# An antibody Fv against an Hpt domain-containing protein

Our target was an Hpt domain-containing protein from Eubacteriales: MDQDVFLQQLAKAGVNTEQAIGRFMGNTALFLRFMQRLPEALRFAEIRKALGEQDDENFYMLVHTLKGTAANLAAEELAECAQAILVEYRTSGFKHMHKLDSLLRETELESERLSKVLRNLDGVAENG

The starting Fv, with its heavy chain (HC) and light chain (LC) each numbered sequentially, was: VH: EVQLVESGGVLVKPGGSLKLSCAASGFTFSNYRMSWVRQTPEKRLEWVATISGNGKRIYYTDDVKGRFTVSRDNARNNLFLQMSHLRSEDTGIYYCSRLDSDSSDDFWGRGTTLTVSS VL: DIQMTQSPTSLSVSVGETVTITCRISENVYNDLAWYQQKEGKSPQLLVYAASNLADGVPSRFSGSGSGTQYSLKINSLQSEDFGNYYCQHGEYYPYTFGGGTKVEIK

Predicted complex (target, then binder):
Amino acid sequence: MDQDVFLQQLAKAGVNTEQAIGRFMGNTALFLRFMQRLPEALRFAEIRKALGEQDDENFYMLVHTLKGTAANLAAEELAECAQAILVEYRTSGFKHMHKLDSLLRETELESERLSKVLRNLDGVAENG
Amino acid sequence: EVQLVESGGVLVKPGGSLKLSCAASGFTFSNYRMSWVRQTPEKRLEWVATISGNGKRIYYTDDVKGRFTVSRDNARNNLFLQMSHLRSEDTGIYYCSRLDSDSSDDFWGRGTTLTVSS
Amino acid sequence: DIQMTQSPTSLSVSVGETVTITCRISENVYNDLAWYQQKEGKSPQLLVYAASNLADGVPSRFSGSGSGTQYSLKINSLQSEDFGNYYCQHGEYYPYTFGGGTKVEIK
């Protein structure tokens, strides 16, 4: 796969590839290696458990970590999805459980869009 | 080079409407969230609104909710702020910004001045 | 909303003096804090991002420090071009807020 085409697919999936490559000092291969691990690092199962249990401390910290992890790799749309959860939680706590669940689902969908693009890279990296 | 050029600031009567524009160049506009920040005559800085790169996430400061609408045209590299029901408290310099407290990518335009006065 | 209390509100100092500006914050912002300089007639310019990192092109006499709910900007051996207004800003979550500003002027 052409690297420029792959970077364009990442950009369409909500990654600021221009900023990311700058952060990795032009080392695109290193950036893509960290990017490969991003979906599994987001810990959605733990976030859903904390939401269901209304675990005030754990829920905030898990979503905050998700936002930070996505932002570090310039997955900006995913980071903004996590931000929406944090805004709702800081405003109302667990009072609006259906809204929090909907925002978490949107975040999961954004992560899935990114994962689909990253699966193409796995095929290339696995046996070039 | 990165450029952000605001326009549209004028004198408007209270209750009026106005649309501010910001032309962006020198970077991949659609990759960046964009913000409006205003500066009051007392020199206070106030964040107004932010819109995500794809336009799906939009946030406003409480003072402007229901009165202001931020939008972007990624095909033409433009950011907009549609304002209605303007108040004297909205008077200030409005900056178009790649507001970023977490990197050197932060960049601000020169601003456009809005005056809301009888 | 995260409240940002900046002190002092103004300083009257001479060239060569060391200046410290503080920003107290109503809750932890996890080092997502920036410092801006604004000279008369100009837009704000980033000095420090992520609490302690100098923005590109900023002289080494500037430094940022702090964590949690209290941060500081230090100007060692202040130069004549350093007079102006200084602002802290957090980017932890929306709404973003700015400190009230500190005017640094010639004694």
């Amino acid at each position: 796969m052409d690297q420029d085409v792959f970077l364009q697919q990442l950009a369409k999936a909500g990654v600021n590839t221009e900023q990311a490559i700058g952060r990795f000092m032009g080392n695109t291969a290193l950036f893509l290696r960290f990017m490969q691990r991003l979906p599994e690092a987001l810990r959605f199962a733990e976030i859903r458990k904390a939401l269901g249990e209304q675990d005030d401390e754990n829920f905030y910290m898990l979503v905050h970590t998700l936002k930070g992890t996505a932002a570090n790799l310039a997955a900006e749309e995913l980071a903004e999805c996590a931000q929406a959860i944090l805004v709702e939680y800081r405003t109302s706590g667990f009072k609006h459980m259906h809204k929090l669940d909907s925002l978490l689902r949107e975040t999961e969908l954004e992560s899935e869009r990114l994962s689909k693009v990253l699966r193409n890279l796995d095929g290339v990296a696995e046996n070039g | 080079e990165v450029q952000l050029v605001e326009s549209g600031g004028v004198l408007v009567k209270p209750g009026g409407s106005l649309k501010l524009s910001c032309a962006a160049s020198g970077f991949t506009f659609s990759n960046y969230r964009m913000s409006w920040v205003r500066q009051t005559p007392e020199k206070r800085l106030e964040w107004v609104a932010t819109i995500s790169g794809n336009g799906k996430r939009i946030y406003y400061t409480d003072d402007v909710k229901g009165r202001f609408t931020v939008s972007r045209d990624n095909a033409r590299n433009n950011l907009f702020l549609q304002m209605s029901h303007l108040r004297s408290e909205d008077t200030g310099i409005y900056y178009c910004s790649r507001l970023d407290s977490d990197s050197s990518d932060d960049f601000w335009g020169r601003g456009t001045t809005l005056t809301v006065s009888s | 909303d995260i409240q940002m209390t900046q002190s002092p509100t103004s300083l009257s100092v001479s060239v060569g003096e060391t200046v410290t500006i503080t920003c107290r914050i109503s809750e932890n912002v996890y080092n997502d804090l920036a410092w801006y300089q604004q000279k008369e007639g100009k837009s704000p310019q980033l000095l420090v991002y992520a609490a302690s990192n100098l923005a590109d092109g900023v002289p080494s006499r500037f430094s940022g420090s702090g964590s949690g709910t209290q941060y500081s900007l230090k100007i060692n051996s202040l130069q004549s071009e350093d007079f102006g207004n200084y602002y802290c800003q957090h980017g932890e979550y929306y709404p973003y807020t700015f400190g009230g500003g500190t005017k640094v002027e010639i004694k």

Every structure and binding outcome here came from prediction, and nothing was measured.

## Round 1: HC p.Tyr59Phe/LC p.Glu92Leu

We began with two replacements. HC Tyr59, in CDR-H2, lay against target Ala84 and hydrogen-bonded to its backbone. LC Glu92, in CDR-L3, hydrogen-bonded to target Tyr60 and His64, and through its backbone to Lys67. Scoring the pair suggested much poorer binding, with no reliable pose. Both replacements removed hydrogen-bonding groups, so we could not single out either.

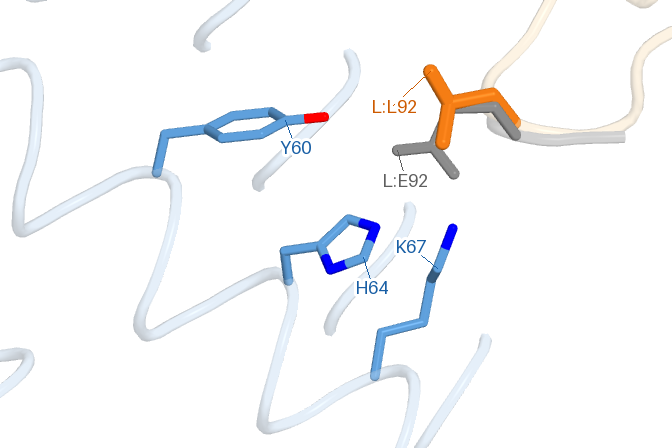
LC p.Glu92Leu laid onto the earlier pose near target Tyr60, His64 and Lys67, with the old side chain gray, the new one orange and target residues blue. Here and below, any dashes link polar atoms that lie close in one sampled model; some don't hold up in repeat predictions, and the text doesn't count them.

## Round 2: HC p.Thr28Ile/p.Asn54Gly

HC Thr28, in CDR-H1, made a backbone hydrogen bond to target Glu18. HC Asn54, in CDR-H2, rested on target Glu77 and bonded to it through both backbone and side chain. Computationally, this binder compared very unfavorably with the running best, still the starting design. Its placement was uncertain. Glycine may have loosened the hold on Glu77, though isoleucine could also have contributed.

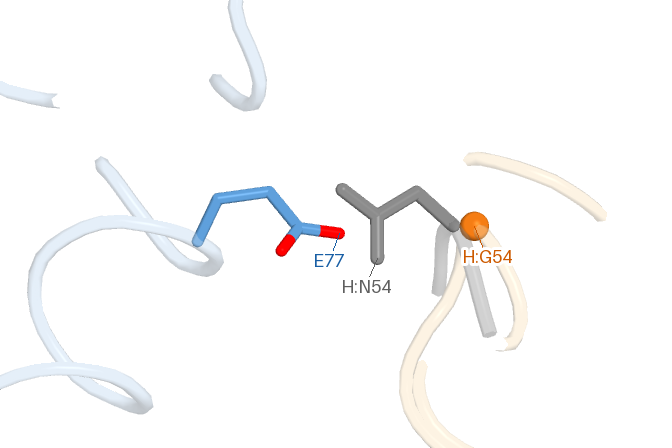
HC p.Asn54Gly beside target Glu77.

## Round 3: HC p.Ser52Ala

HC Ser52, also in CDR-H2, only grazed target Glu77 and Glu80. According to the prediction, the alanine variant bound worse than the running best. Alanine settled against Glu80, and neighbors gained contacts with target Ala84 and Val87, but hydrogen bonds to target Asn16, Glu18 and Glu77 disappeared. The serine hydroxyl may have helped position the loop beside this acidic surface.

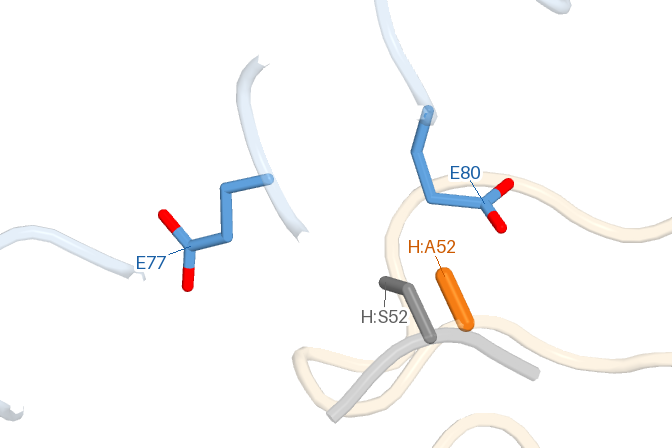
HC p.Ser52Ala with target Glu77 and Glu80.

## Round 4: LC p.Tyr93Arg

LC Tyr93, in CDR-L3, leaned on target Arg90 and hydrogen-bonded to it. Scoring the replacement suggested far weaker binding, and no convincing complex emerged. An aromatic ring suits an arginine's flat, charged end, whereas a second arginine probably brought repulsion.

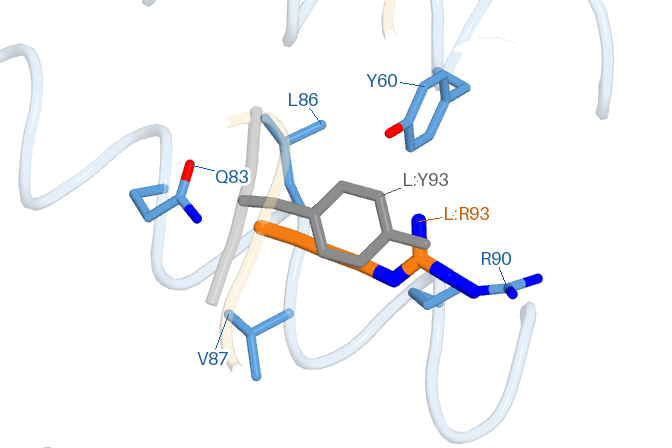
LC p.Tyr93Arg near target Tyr60, Gln83, Val87 and Arg90.

## Round 5: LC p.Tyr30Ala

Over in CDR-L1, LC Tyr30 sat against target Tyr60 and His64. Computationally, the alanine binder fell far behind the running best and could not be placed with confidence. A methyl group presumably could not cover the surface that the ring had shared with those two aromatic residues.

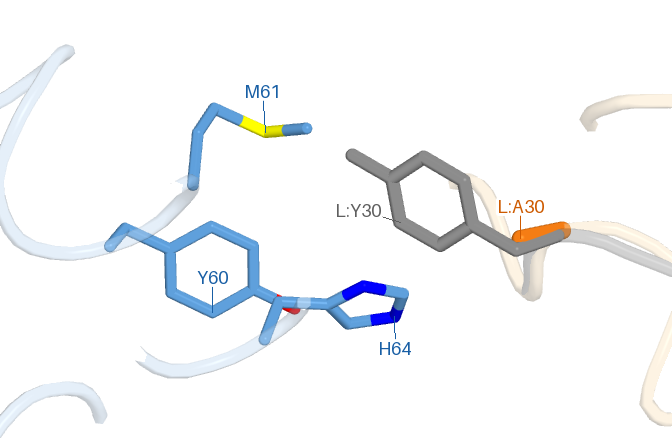
LC p.Tyr30Ala laid onto the earlier pose near target Tyr60, Met61 and His64.

## Round 6: LC p.Glu92His

Here we returned to LC Glu92, with its bonds to target Tyr60, His64 and Lys67. The prediction had the histidine variant binding much worse than the running best, without a dependable pose. This replacement came alone, so the position clearly mattered. Histidine can form hydrogen bonds, but it probably could not reproduce the carboxylate's geometry or its attraction to Lys67.

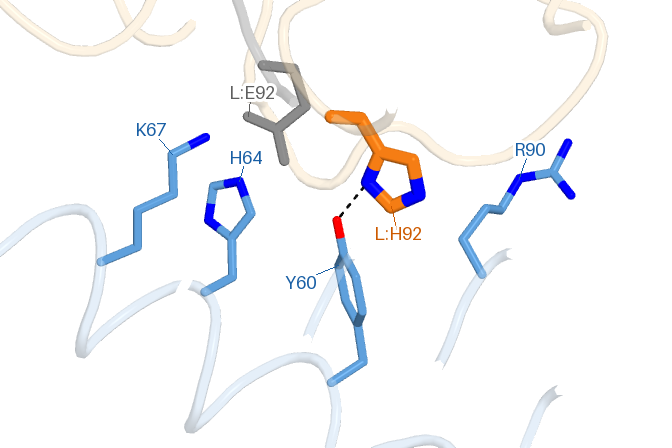
LC p.Glu92His among target Tyr60, His64, Lys67 and Arg90.

## Round 7: HC p.Lys56Arg

HC Lys56, in CDR-H2, held a positive charge close to target Arg113. Scoring the arginine suggested better binding, and this became the running best. The like charges remained close, but arginine lay against Arg113 and formed salt bridges with target Glu77 and Glu110, which plausibly offset the repulsion. Nearby, HC Ser52 gained a hydrogen bond to Glu77, while HC Arg33 lost its salt bridge to target Glu76.

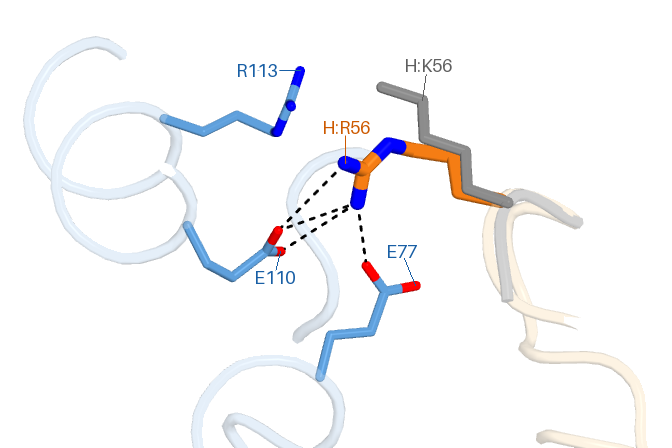
HC p.Lys56Arg with target Glu77, Glu110 and Arg113, the old binder laid onto the new pose.

## Round 8: HC p.Asn31Lys/p.Asp100Asn

HC Asn31, in CDR-H1, made a web of hydrogen bonds with target Asn16, Thr17 and Glu18. HC Asp100, in CDR-H3, hydrogen-bonded to target Gln19. Computationally, the pair did far worse than the running best, leaving the binding mode unresolved. A long lysine may have fitted poorly where a compact amide had been, but the two effects could not be separated.

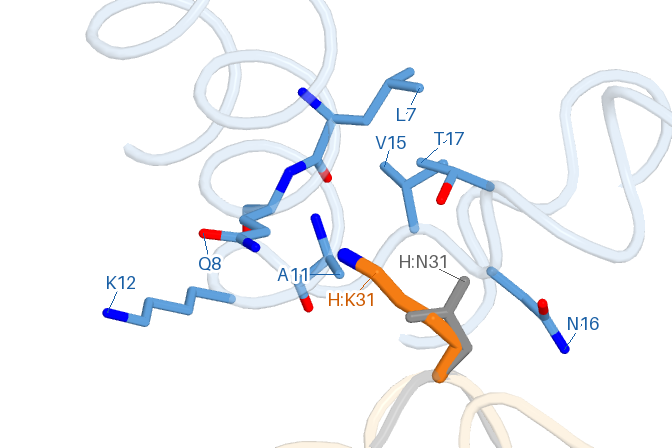
HC p.Asn31Lys laid onto the earlier pose near target Lys12, Val15, Asn16 and Thr17.

## Round 9: HC p.Tyr59Phe/p.Asp100Ser

By now HC Tyr59 hydrogen-bonded to target Glu80, and HC Asp100 still bonded to Gln19. According to the prediction, this variant bound better than the running best, so both replacements were carried forward. Phenylalanine nestled against target Gln83 and Ala84, while serine made no lasting contact. HC Arg33 switched from target Glu80 to Glu76, and HC Gly53 and Asn54 made backbone bonds to target Glu77.

The ring may have sat better without its hydroxyl, though neither replacement was tested alone. Looking back, the result cast more suspicion on LC p.Glu92Leu in round 1.

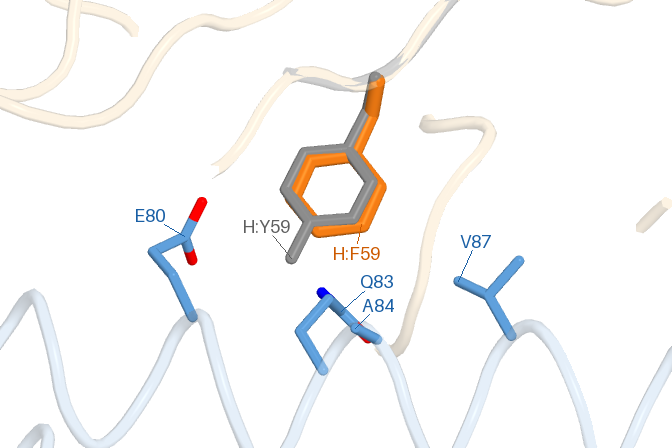
HC p.Tyr59Phe with target Glu80, Gln83, Ala84 and Val87, the old binder laid onto the new pose.

## Round 10: HC p.Thr28Ala/LC p.Tyr93Gln

HC Thr28 now bonded to target Glu18 through both backbone and side chain, and LC Tyr93 still engaged target Arg90. Scoring these replacements suggested poorer binding. Alanine kept the backbone bond but had no hydroxyl to offer. Glutamine preserved both kinds of contact with Arg90, while LC Glu92 lost its bond to target Tyr60 and gained a salt bridge to Lys67. The missing hydroxyl, the missing ring or both could have been responsible.

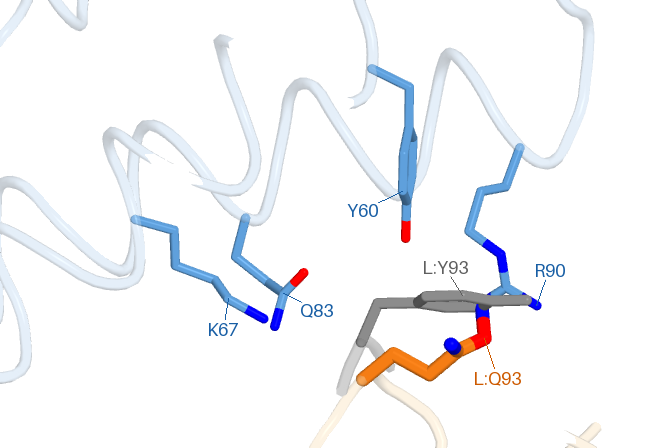
LC p.Tyr93Gln near target Tyr60, Lys67, Gln83 and Arg90.

## Round 11: HC p.Arg33Trp

HC Arg33, in CDR-H1, formed a salt bridge with target Glu76. Computationally, the tryptophan binder compared very poorly with the running best and yielded no trustworthy pose. A bulky neutral ring was probably a poor partner for the acidic cluster of Glu76, Glu77 and Glu80.

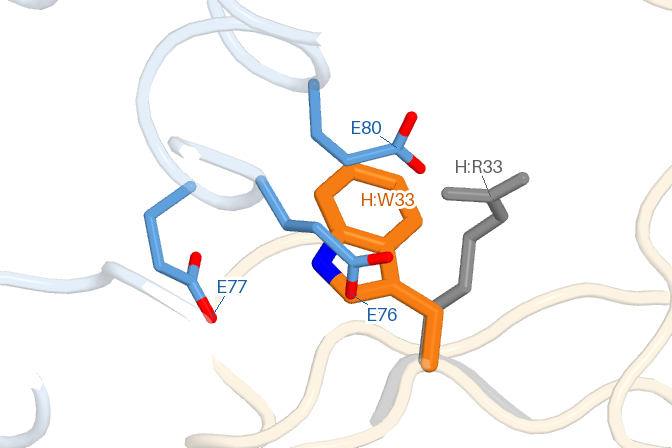
HC p.Arg33Trp laid onto the earlier pose near target Glu76, Glu77 and Glu80.

## Round 12: LC p.Tyr94Met

LC Tyr94, in CDR-L3, hydrogen-bonded to target Glu80 and pressed against both Glu80 and Gln83. According to the prediction, the methionine variant bound much worse than the running best. Methionine merely brushed Glu80, and the CDR-H2 backbone bonds to target Glu77 were lost. Tyrosine's rigid ring and hydroxyl together seemed to steady this region.

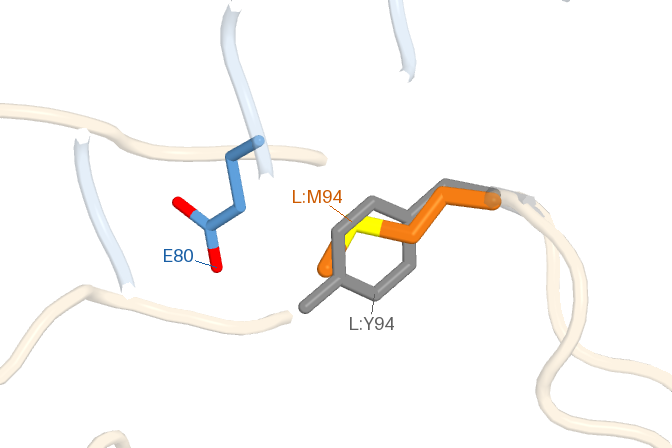
LC p.Tyr94Met beside target Glu80, the old binder laid onto the new pose.

## Round 13: HC p.Asp102Leu

HC Asp102, in CDR-H3, had no persistent contact with the target. Scoring the leucine suggested far poorer binding. Leucine hardly reached target Arg23; elsewhere, LC Tyr30 lost contact with target Met61 and HC Arg33 moved from Glu76 to Glu80. These contacts did not readily explain so large a drop, though losing a negative charge near Arg23 may have mattered.

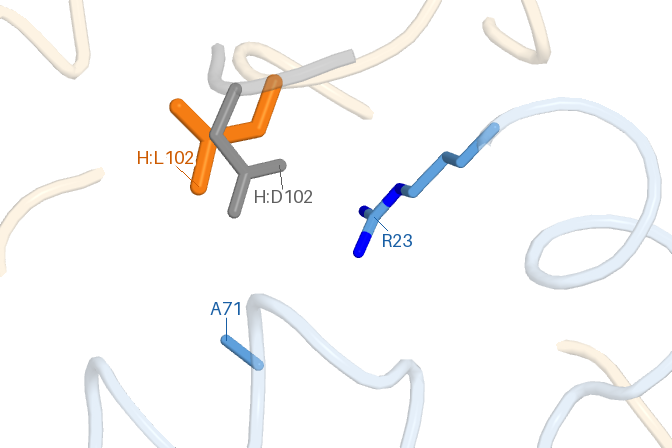
HC p.Asp102Leu near target Arg23 and Ala71.

## Round 14: HC p.Arg56His

At this point HC Arg56 formed a salt bridge with target Glu110 and remained near the like charge of Arg113. Computationally, the histidine binder compared favorably with the running best and took its place. Histidine made no steady contact at all. Arginine had perhaps only compensated for a repulsion that a shorter, mostly neutral side chain avoided.

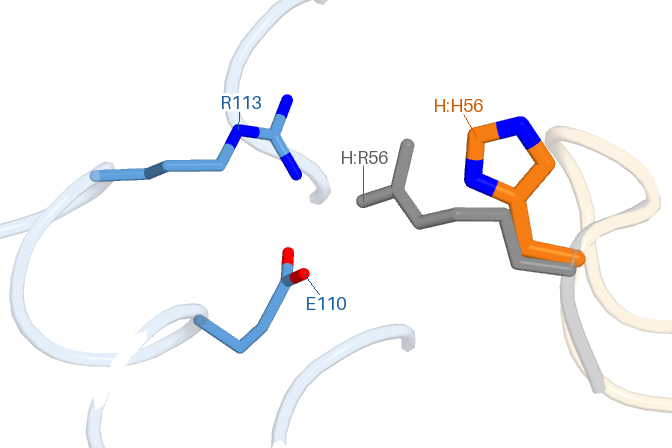
HC p.Arg56His with target Glu110 and Arg113.

## Round 15: HC p.Ser103Ala

HC Ser103, in CDR-H3, lightly touched target Gln19 and Arg23. According to the prediction, the alanine variant bound worse than the running best. Alanine made no consistent contact, and the hydrogen bond to Gln19 passed from HC Asp105 to HC Ser100. The serine may have helped shape the loop, although the contacts left the cause unclear.

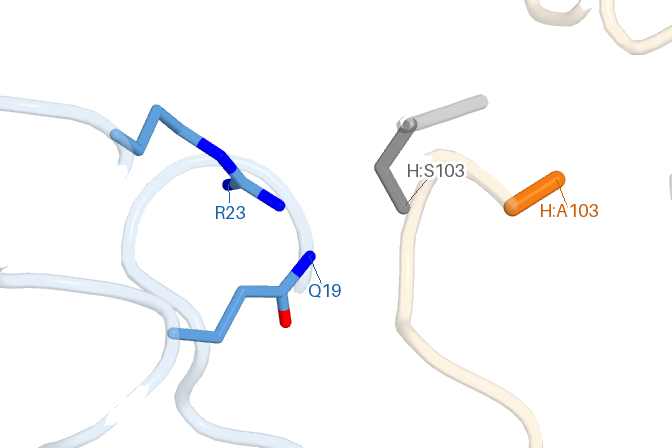
HC p.Ser103Ala near target Gln19 and Arg23.

## Round 16: HC p.Ser103Asn/LC p.Glu92Pro

HC Ser103 still skimmed target Gln19 and Arg23, and LC Glu92 still held target Tyr60, His64 and Lys67. Scoring the pair suggested much weaker binding. The pose shifted, neither new residue kept a stable contact, and the CDR-H2 backbone bonds to target Glu77 vanished. Proline removed the carboxylate and constrained the backbone, making it a plausible cause, but asparagine could have shared the blame.

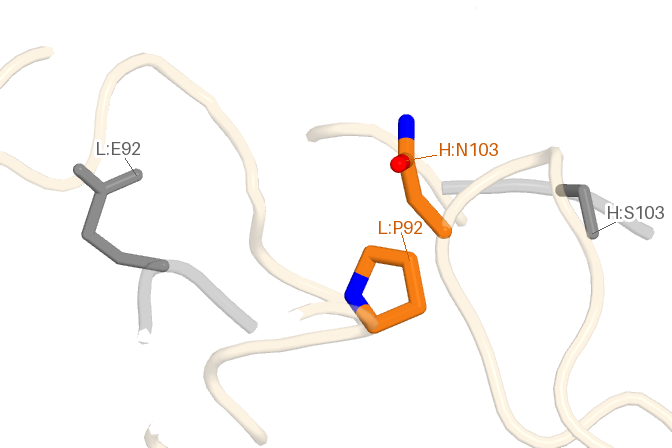
LC p.Glu92Pro and HC p.Ser103Asn, the old binder laid onto the new pose, with no target residue close enough to be drawn.

## The resulting design and the target's preferences

The best design overall came from round 14 and carried HC p.Lys56His/p.Tyr59Phe/p.Asp100Ser relative to the start. It was predicted to bind far better than the starting Fv, with a confidently modelled interface.

Its sequence was: VH: EVQLVESGGVLVKPGGSLKLSCAASGFTFSNYRMSWVRQTPEKRLEWVATISGNGHRIFYTDDVKGRFTVSRDNARNNLFLQMSHLRSEDTGIYYCSRLSSDSSDDFWGRGTTLTVSS VL: DIQMTQSPTSLSVSVGETVTITCRISENVYNDLAWYQQKEGKSPQLLVYAASNLADGVPSRFSGSGSGTQYSLKINSLQSEDFGNYYCQHGEYYPYTFGGGTKVEIK

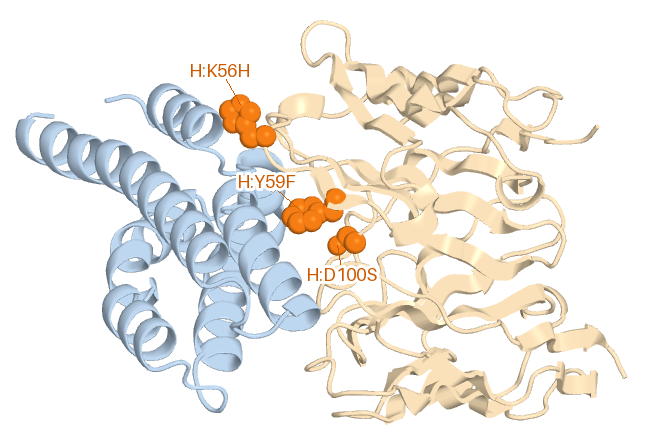
The whole final complex, with the target pale blue, the binder pale orange and side chains that differ from the start as orange spheres.

So what did this target want? On the light chain, the predictions favored aromatic rings: LC Tyr30 against target Met61 and His64, LC Tyr93 against Arg90, and LC Tyr94 against Glu80 and Gln83. They also favored the carboxylate of LC Glu92 beside target Tyr60, His64 and Lys67, since every variant lacking it fared much worse.

On the heavy chain, they favored a positive HC Arg33 facing target Glu76 and a negative HC Asp102, which formed a salt bridge with target Arg23 in the final model. Compact polar side chains accompanied the best predictions: HC Thr28 and Asn31 along target Asn16 to Glu18, HC Ser52 and Asn54 at Glu77, and HC Ser103 near Gln19. HC Phe59 supplied a nonpolar ring over target Gln83, Ala84 and Val87, though its benefit was never separated from that of HC Ser100.

The predictions argued against putting positive charge next to target Arg90 or Arg113, giving up the light-chain rings, or trading HC Arg33 and Asp102 for hydrophobic residues. They also discouraged stripping the hydroxyls from HC Ser52 and Ser103, however slight their contacts first appeared.